The target was a bacterial VapC family toxin of a type II toxin-antitoxin system.

Target sequence: MRRPPASLERRVKVCIEANEPVAMSAVVYAEIRSGIAIAGNPQRHVESFGRLRAWLPVDDWTVEAAEAYTDICAALKPTGNLIGAMDMLIAAHALALGATLVTNNEKEFGRVPGLKVENWTK

Starting binder: MISEKLKKKIKKFFKKAGLKIQLDPRSFEGYSPEEIFELILTKPYEKIKDPKDRKEFLKLLEEIEKQ

Backbone model:
């Protein structure tokens, strides 16, 4: 029961304009957006994603993420702890940014050395 | 409208506090976008543990409110 005060909501909107600390990876964007398109762009899903996008910026995937991906491969492949290919890209992106990854897939992402993982649904 | 000076202060504070987050909205099945926004509004603040940093964050919010 820890709803933020109503004035905090407006303040955080303004912080989004200031290039905020919370974003999604372009890899995640691609997977969500493509899934909606494959389903035929159902209006409910398009509108819901549009509302989310108004508040959640997207981080471009970068060469720095590619270097982190190399490190993850080197760490996980020899131990047999590889995770899914798209999840590798997502983890690499978070590591390169020094970001905490918010996901409910803690078992997969918890295998990535040095990655901070939180689950905000529990 | 936030001034460019204030935007830089906010960005610098979040970097100092270690508050870069990548959120995967797919983990929030059953949540409305509005419910996800409430988490985005509250969870970064909860991560700030240093009392000086919490006070600094509140001052930044007050500066935003003045604009």

The structures and outcomes below were all computed, with no measured affinities behind them.

## Variant 1

I21T, L23Y, F37V and T42F were made in the starting design, the initial reference. Binder strand residues I21 and L23 touched target V22 and W120, helical F37 touched target L52 and W55, and T42 had no steady partner. The variant's predicted binding fell far below the reference's, so it was dropped, like any variant that brought no gain. No reliable pose emerged; disturbed hydrophobic packing was a plausible cause.

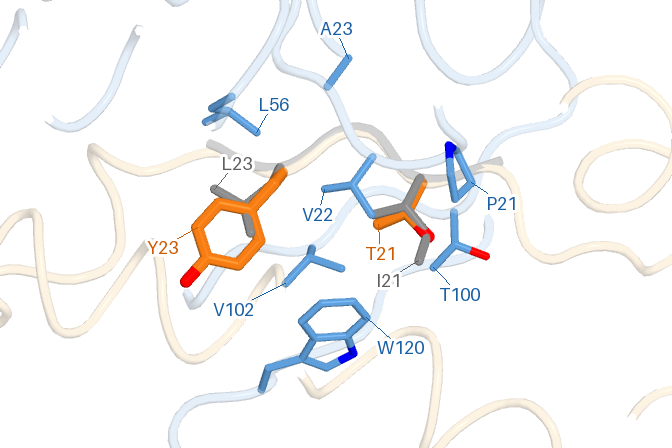
I21T and L23Y near target V22, V102 and W120, with old side chains gray, new ones orange and target residues blue. The close-ups each come from a single predicted structure, whose polar contacts are dashed; only those that persist from model to model count as bonds in the text.

## Variant 2

Consider K7S, L23T, Y31S and K47S. The old residues met, respectively, target E17 and A18, the V22/V102/W120 patch, T121, and E118 through a salt bridge. Modelled binding worsened sharply, leaving no trustworthy pose. Small polar replacements may have removed too much contact surface.

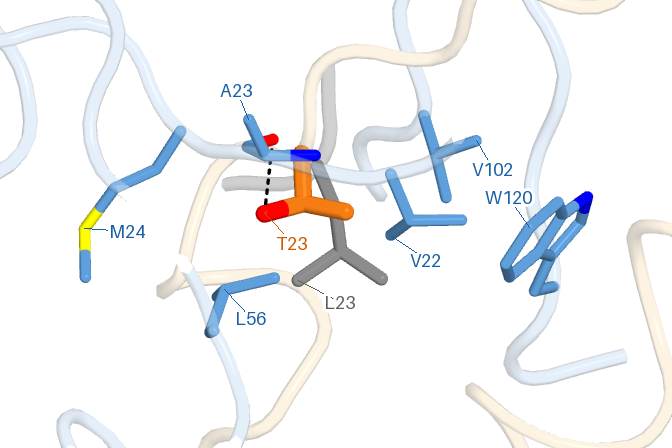
L23T beside target V22, V102 and W120.

## Variant 3

K11R, L19R and I48S changed residues that grazed target N19, grazed target P21 and lacked a steady partner, respectively. Predicted binding went up greatly, making this the reference. Binder R11 touched target A18, while R19 hydrogen-bonded to target T100 and replaced binder K47 as the salt-bridge partner of target E118. Arginine's reach and charge probably helped, though no mutation was isolated.

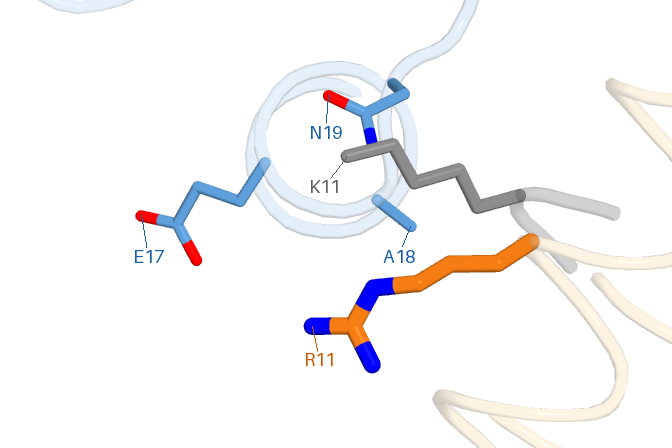
K11R near target E17, A18 and N19, with the earlier binder superposed on the variant's pose.

## Variant 4

F14R, K43N and E65W altered helical residues contacting target C15 and N19 through P21, W120, and R11, respectively. The computed effect was strongly unfavorable, with no dependable pose. Losing aromatic packing or the salt bridge to target R11 could have contributed.

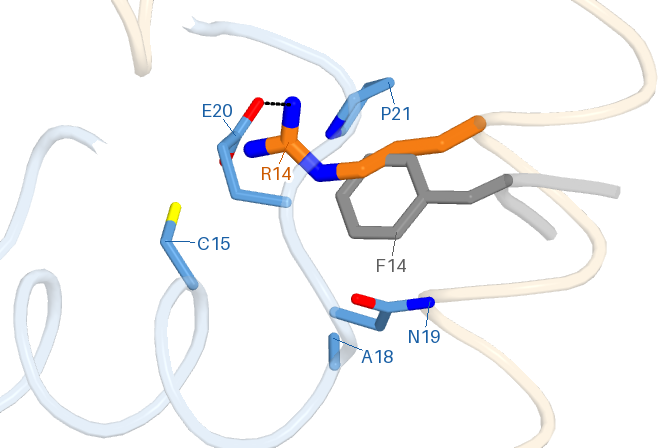
F14R near target C15, N19, E20 and P21.

## Variant 5

F37L, I40V and P44F lay in the binder's second helix. F37 had touched target W55 and several N-terminal residues, I40 target W55, and P44 target W120. The variant was expected to bind better and became the reference. In a shifted pose, binder L37 kept target W55, V40 added target V22 and W120, and F44 reached target V22, suggesting a better hydrophobic fit.

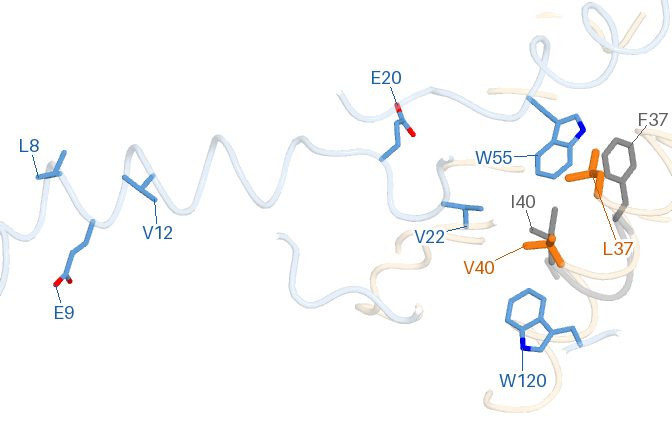
F37L and I40V near target V22, W55 and W120.

## Variant 6

Q22D, S27D and V40I came next. Binder Q22 had touched target H93 and L97 and hydrogen-bonded to target D59; S27 bonded to target T103 and N104; V40 touched target V22, W55 and W120. The variant underperformed the reference in predicted binding. Binder D27 and I40 kept their partners, but D22 lost target D59, H93 and L97. A short, charged side chain probably suited that partly hydrophobic site poorly.

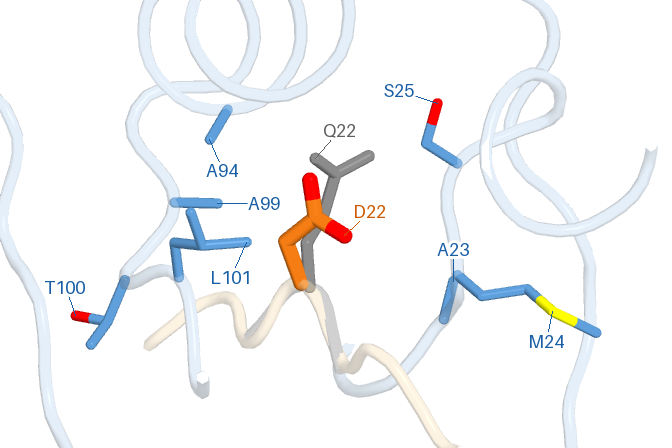
Q22D near target A94, A99 and L101.

## Variant 7

Consider L23V, F28Y, L37Y and L39E. Binder L23 and F28 shared target V102 and W120, L37 touched target W55, and L39 grazed target W120. Computed binding worsened greatly. The pose moved, binder Y37 reached target K13, and both V23 and Y28 lost target V102 and W120, a likely source of the decline.

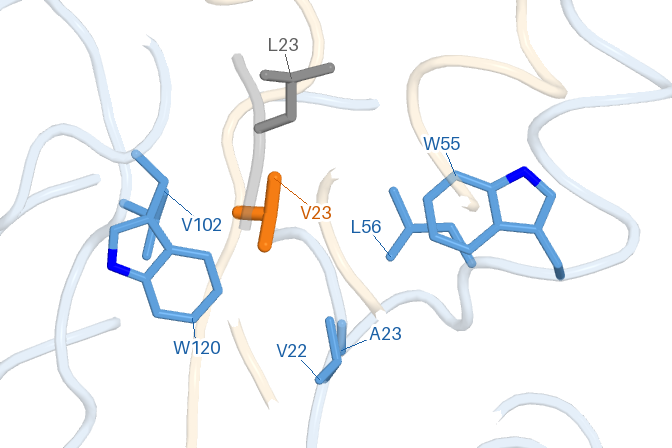
L23V near target L56, V102 and W120.

## Variant 8

R19I, L23I and I36W replaced the binder's partners for target E118, L56/V102/W120 and W55, respectively. Predicted binding went far down. Binder I19 could not form the salt bridge, I23 traded target L56 for V22, and W36 added target L56. Lost charge pairing or crowding by tryptophan may have mattered.

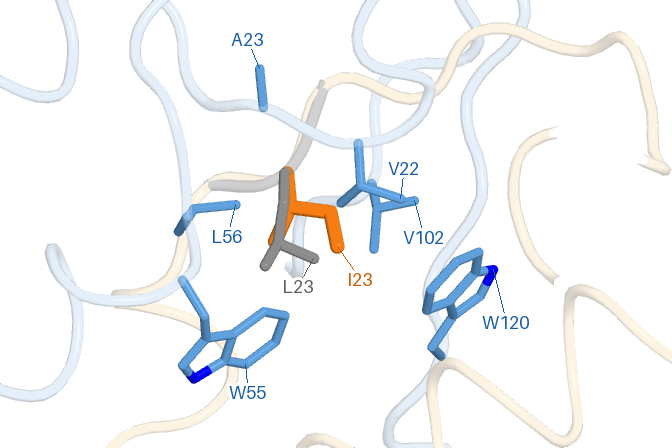
L23I near target V22, L56, V102 and W120.

## Variant 9

S27A, F28K and F44E changed residues touching target T103/N104, V102/W120/T121 and V22, respectively. The modelled effect was highly unfavorable. Binder A27 lost serine's hydrogen bonds, K28 retained only target W120, and E44 had no steady contact. Charges probably substituted poorly for phenylalanines on these nonpolar surfaces.

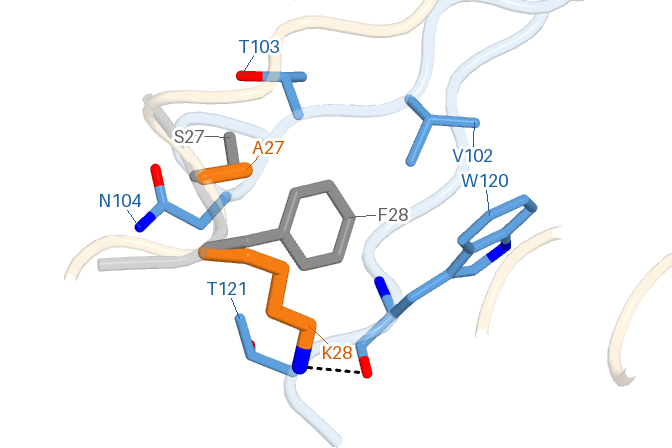
S27A and F28K near target V102, T103, N104 and W120.

## Variant 10

K15L, R26K and F28T altered contacts with target P21, E31/I32 and V102/W120/T121, respectively. The variant was predicted to be much less able to bind. Binder L15 and K26 preserved their contacts, whereas T28 only brushed target T121, pointing to the missing aromatic ring.

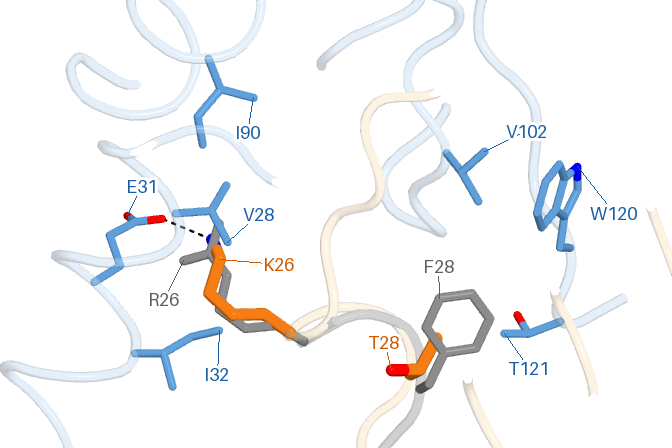
R26K and F28T near target E31, I32, W120 and T121.

## Variant 11

M1Y, F28I and K43L replaced residues resting on target G50/R51/A54, V102/W120/T121 and W120, respectively. Computed binding fell far short of the reference's. No credible pose remained to explain it, though hydrophobicity alone may not suffice beside target W120.

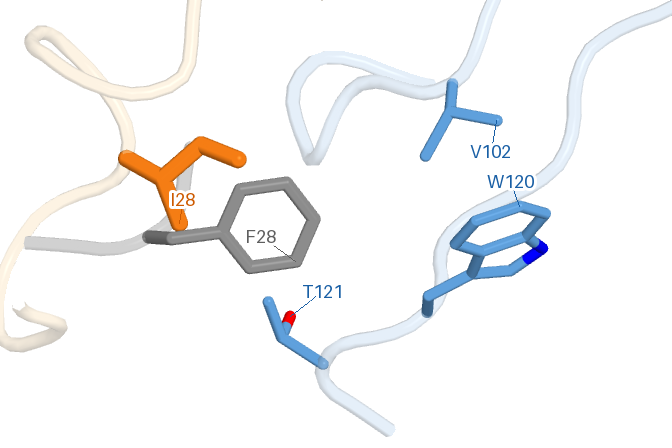
F28I near target V102, W120 and T121, with the variant superposed on the reference pose.

## Variant 12

Consider R19K, L23I and R26W. The binder's arginines had formed salt bridges with target E118 and E31, and L23 touched target L56, V102 and W120. Predicted binding worsened. Both bridges vanished, despite lysine's charge, and binder I23 packed only against target V22. Any of these losses could have contributed.

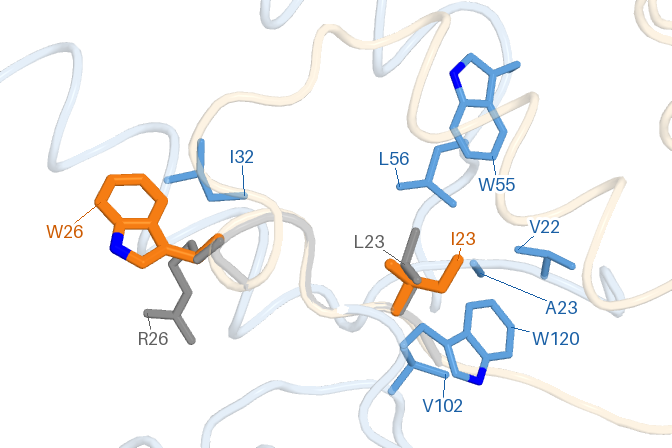
L23I and R26W near target V22, I32 and W120.

## Variant 13

K20L, D24E, E34M and L37E changed residues contacting target D59, V28, R51 and W55, respectively. Modelled binding dropped steeply, without a reliable pose. Removing charge pairs while placing a carboxylate beside target W55 may have been responsible.

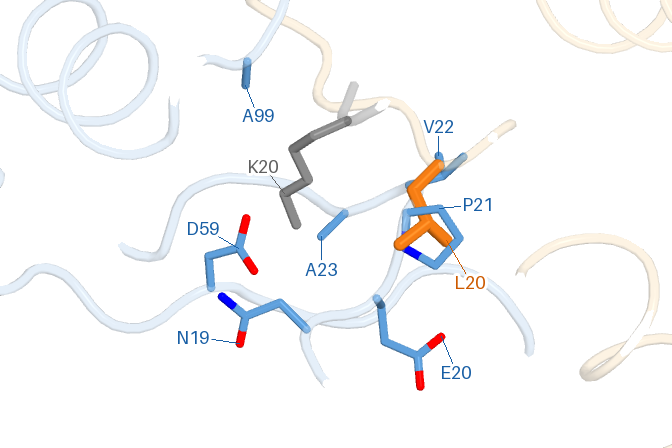
K20L near target P21, D59 and A99, with the variant superposed on the reference pose.

## Variant 14

D24Y, P33E and K43Y replaced residues touching target V28/V102, S48/R51/L52/W55 and W120, respectively. The predicted effect was severely unfavorable, and the pose was uncertain. Tyrosine may have been too bulky for the end of the binder's strand.

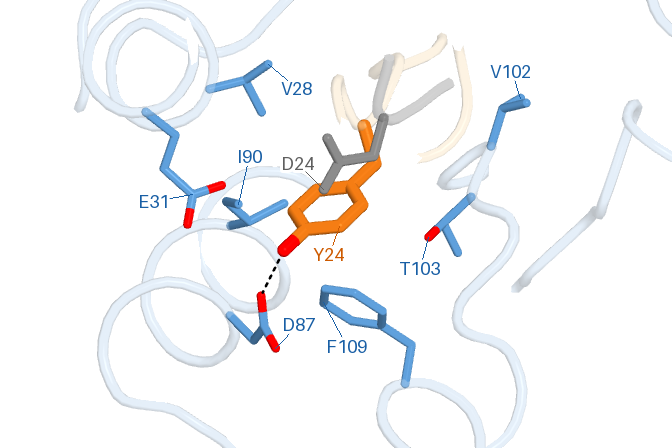
D24Y near target V28, E31 and V102.

## Variant 15

S27Y, I36N, K43E and F44L altered contacts with target T103/N104, W55, W120 and V22, respectively. The binder was expected to bind far less well. Its Y27 lost the hydrogen bonds, N36 put a polar group against target L52 and W55, and L44 disengaged. Binder E43 lay near target E118, suggesting repulsion.

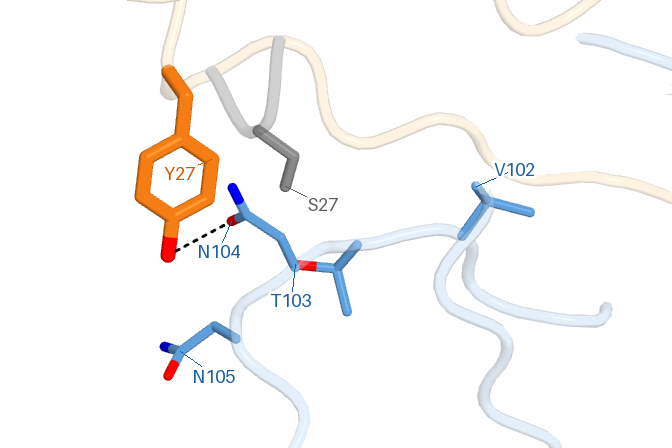
S27Y near target T103 and N104.

## Variant 16

K20N, S27A and K47E changed a salt bridge to target D59, hydrogen bonds to target T103 and N104, and a glancing contact with target E118. Predicted binding roughly matched the reference's, and the reference stayed. Those interactions disappeared, but binder N20 kept backbone pairing with target T100 and bonded to the backbone of target L97. The lost contacts seemed dispensable in this combination.

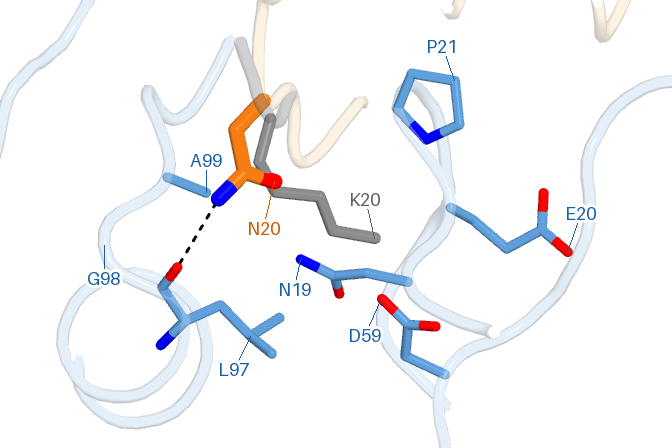
K20N near target D59, L97 and A99.

## Variant 17

Consider S27A, K43E and F44N, at residues touching target T103/N104, W120 and V22, respectively. Computed binding worsened greatly. Binder A27 and E43 still packed against their partners, but N44 hardly reached target V22. Since S27A had been tolerated in variant 16, the helix mutations were likelier causes.

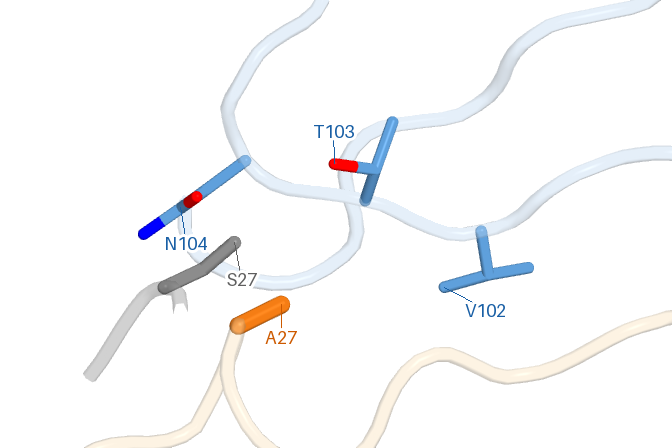
S27A near target V102, T103 and N104.

## Variant 18

K7I, R11Y and K15R changed first-helix residues that grazed target A54 and touched target E20 and P21, respectively. Q22L accompanied them, at the strand position contacting target D59, H93 and L97. Predicted binding went up, and this became the reference. Binder I7 met target W55, Y11 covered target E20 through V22 and P57 while bonding to the target backbone, and R15 formed a salt bridge with target E20. Binder L22 lost the bond to target D59 but packed against target A23, M24, H93, A94 and L97. Broader nonpolar packing probably helped, though the credit could not be divided.

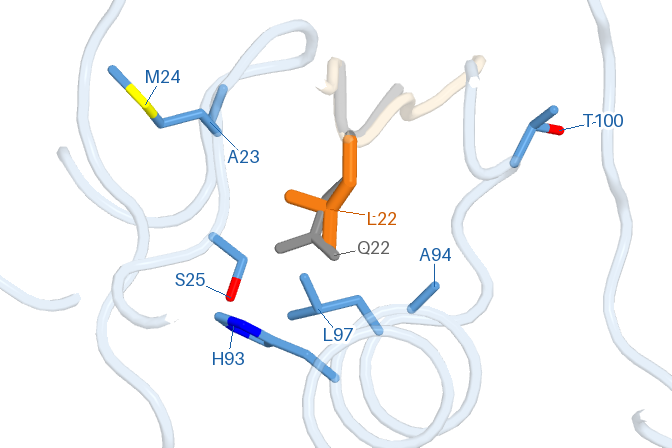
Q22L near target M24, H93, A94 and L97.

## Design and target preferences

The best design combined variants 3, 5 and 18 and was predicted to bind far better than the start.

Final binder: MISEKLIKKIYKFFRKAGRKILLDPRSFEGYSPEEILELVLTKFYEKSKDPKDRKEFLKLLEEIEKQ

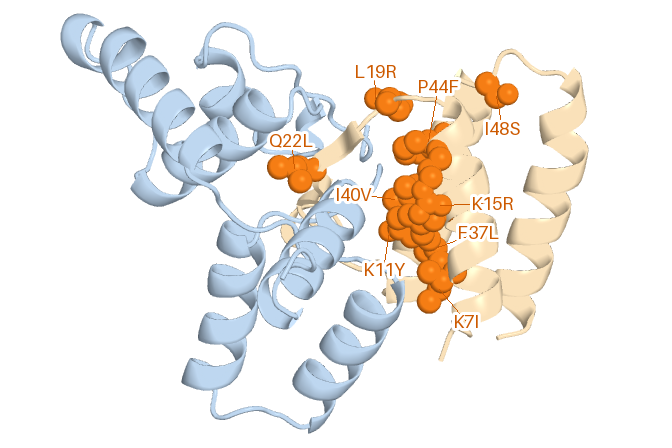
The final complex, with the target pale blue, the binder pale orange and side chains differing from the start as orange spheres.

The predictions favored a binder strand at positions 20 to 24, paired through its backbone with target P21, A23, T100 and V102. Binder I21, L23 and F28 covered target V102 and W120, and every variant replacing L23 or F28 fared worse, even with similar side chains. Binder position 22 appeared to suit leucine rather than aspartate.

Around the strand, the models favored nonpolar binder residues at 7, 36 and 37 against target W55, and Y11, F14, V40 and F44 against target V22. Binder R15, R19, R26 and E34 paired with target E20, E118, E31 and R51, respectively, while the side chains at 20, 27 and 47 allowed some change. The predictions argued against replacing binder D24 or K43, and against shrinking or charging the hydrophobic anchors. Because mutations always came in groups, these preferences remain inferences.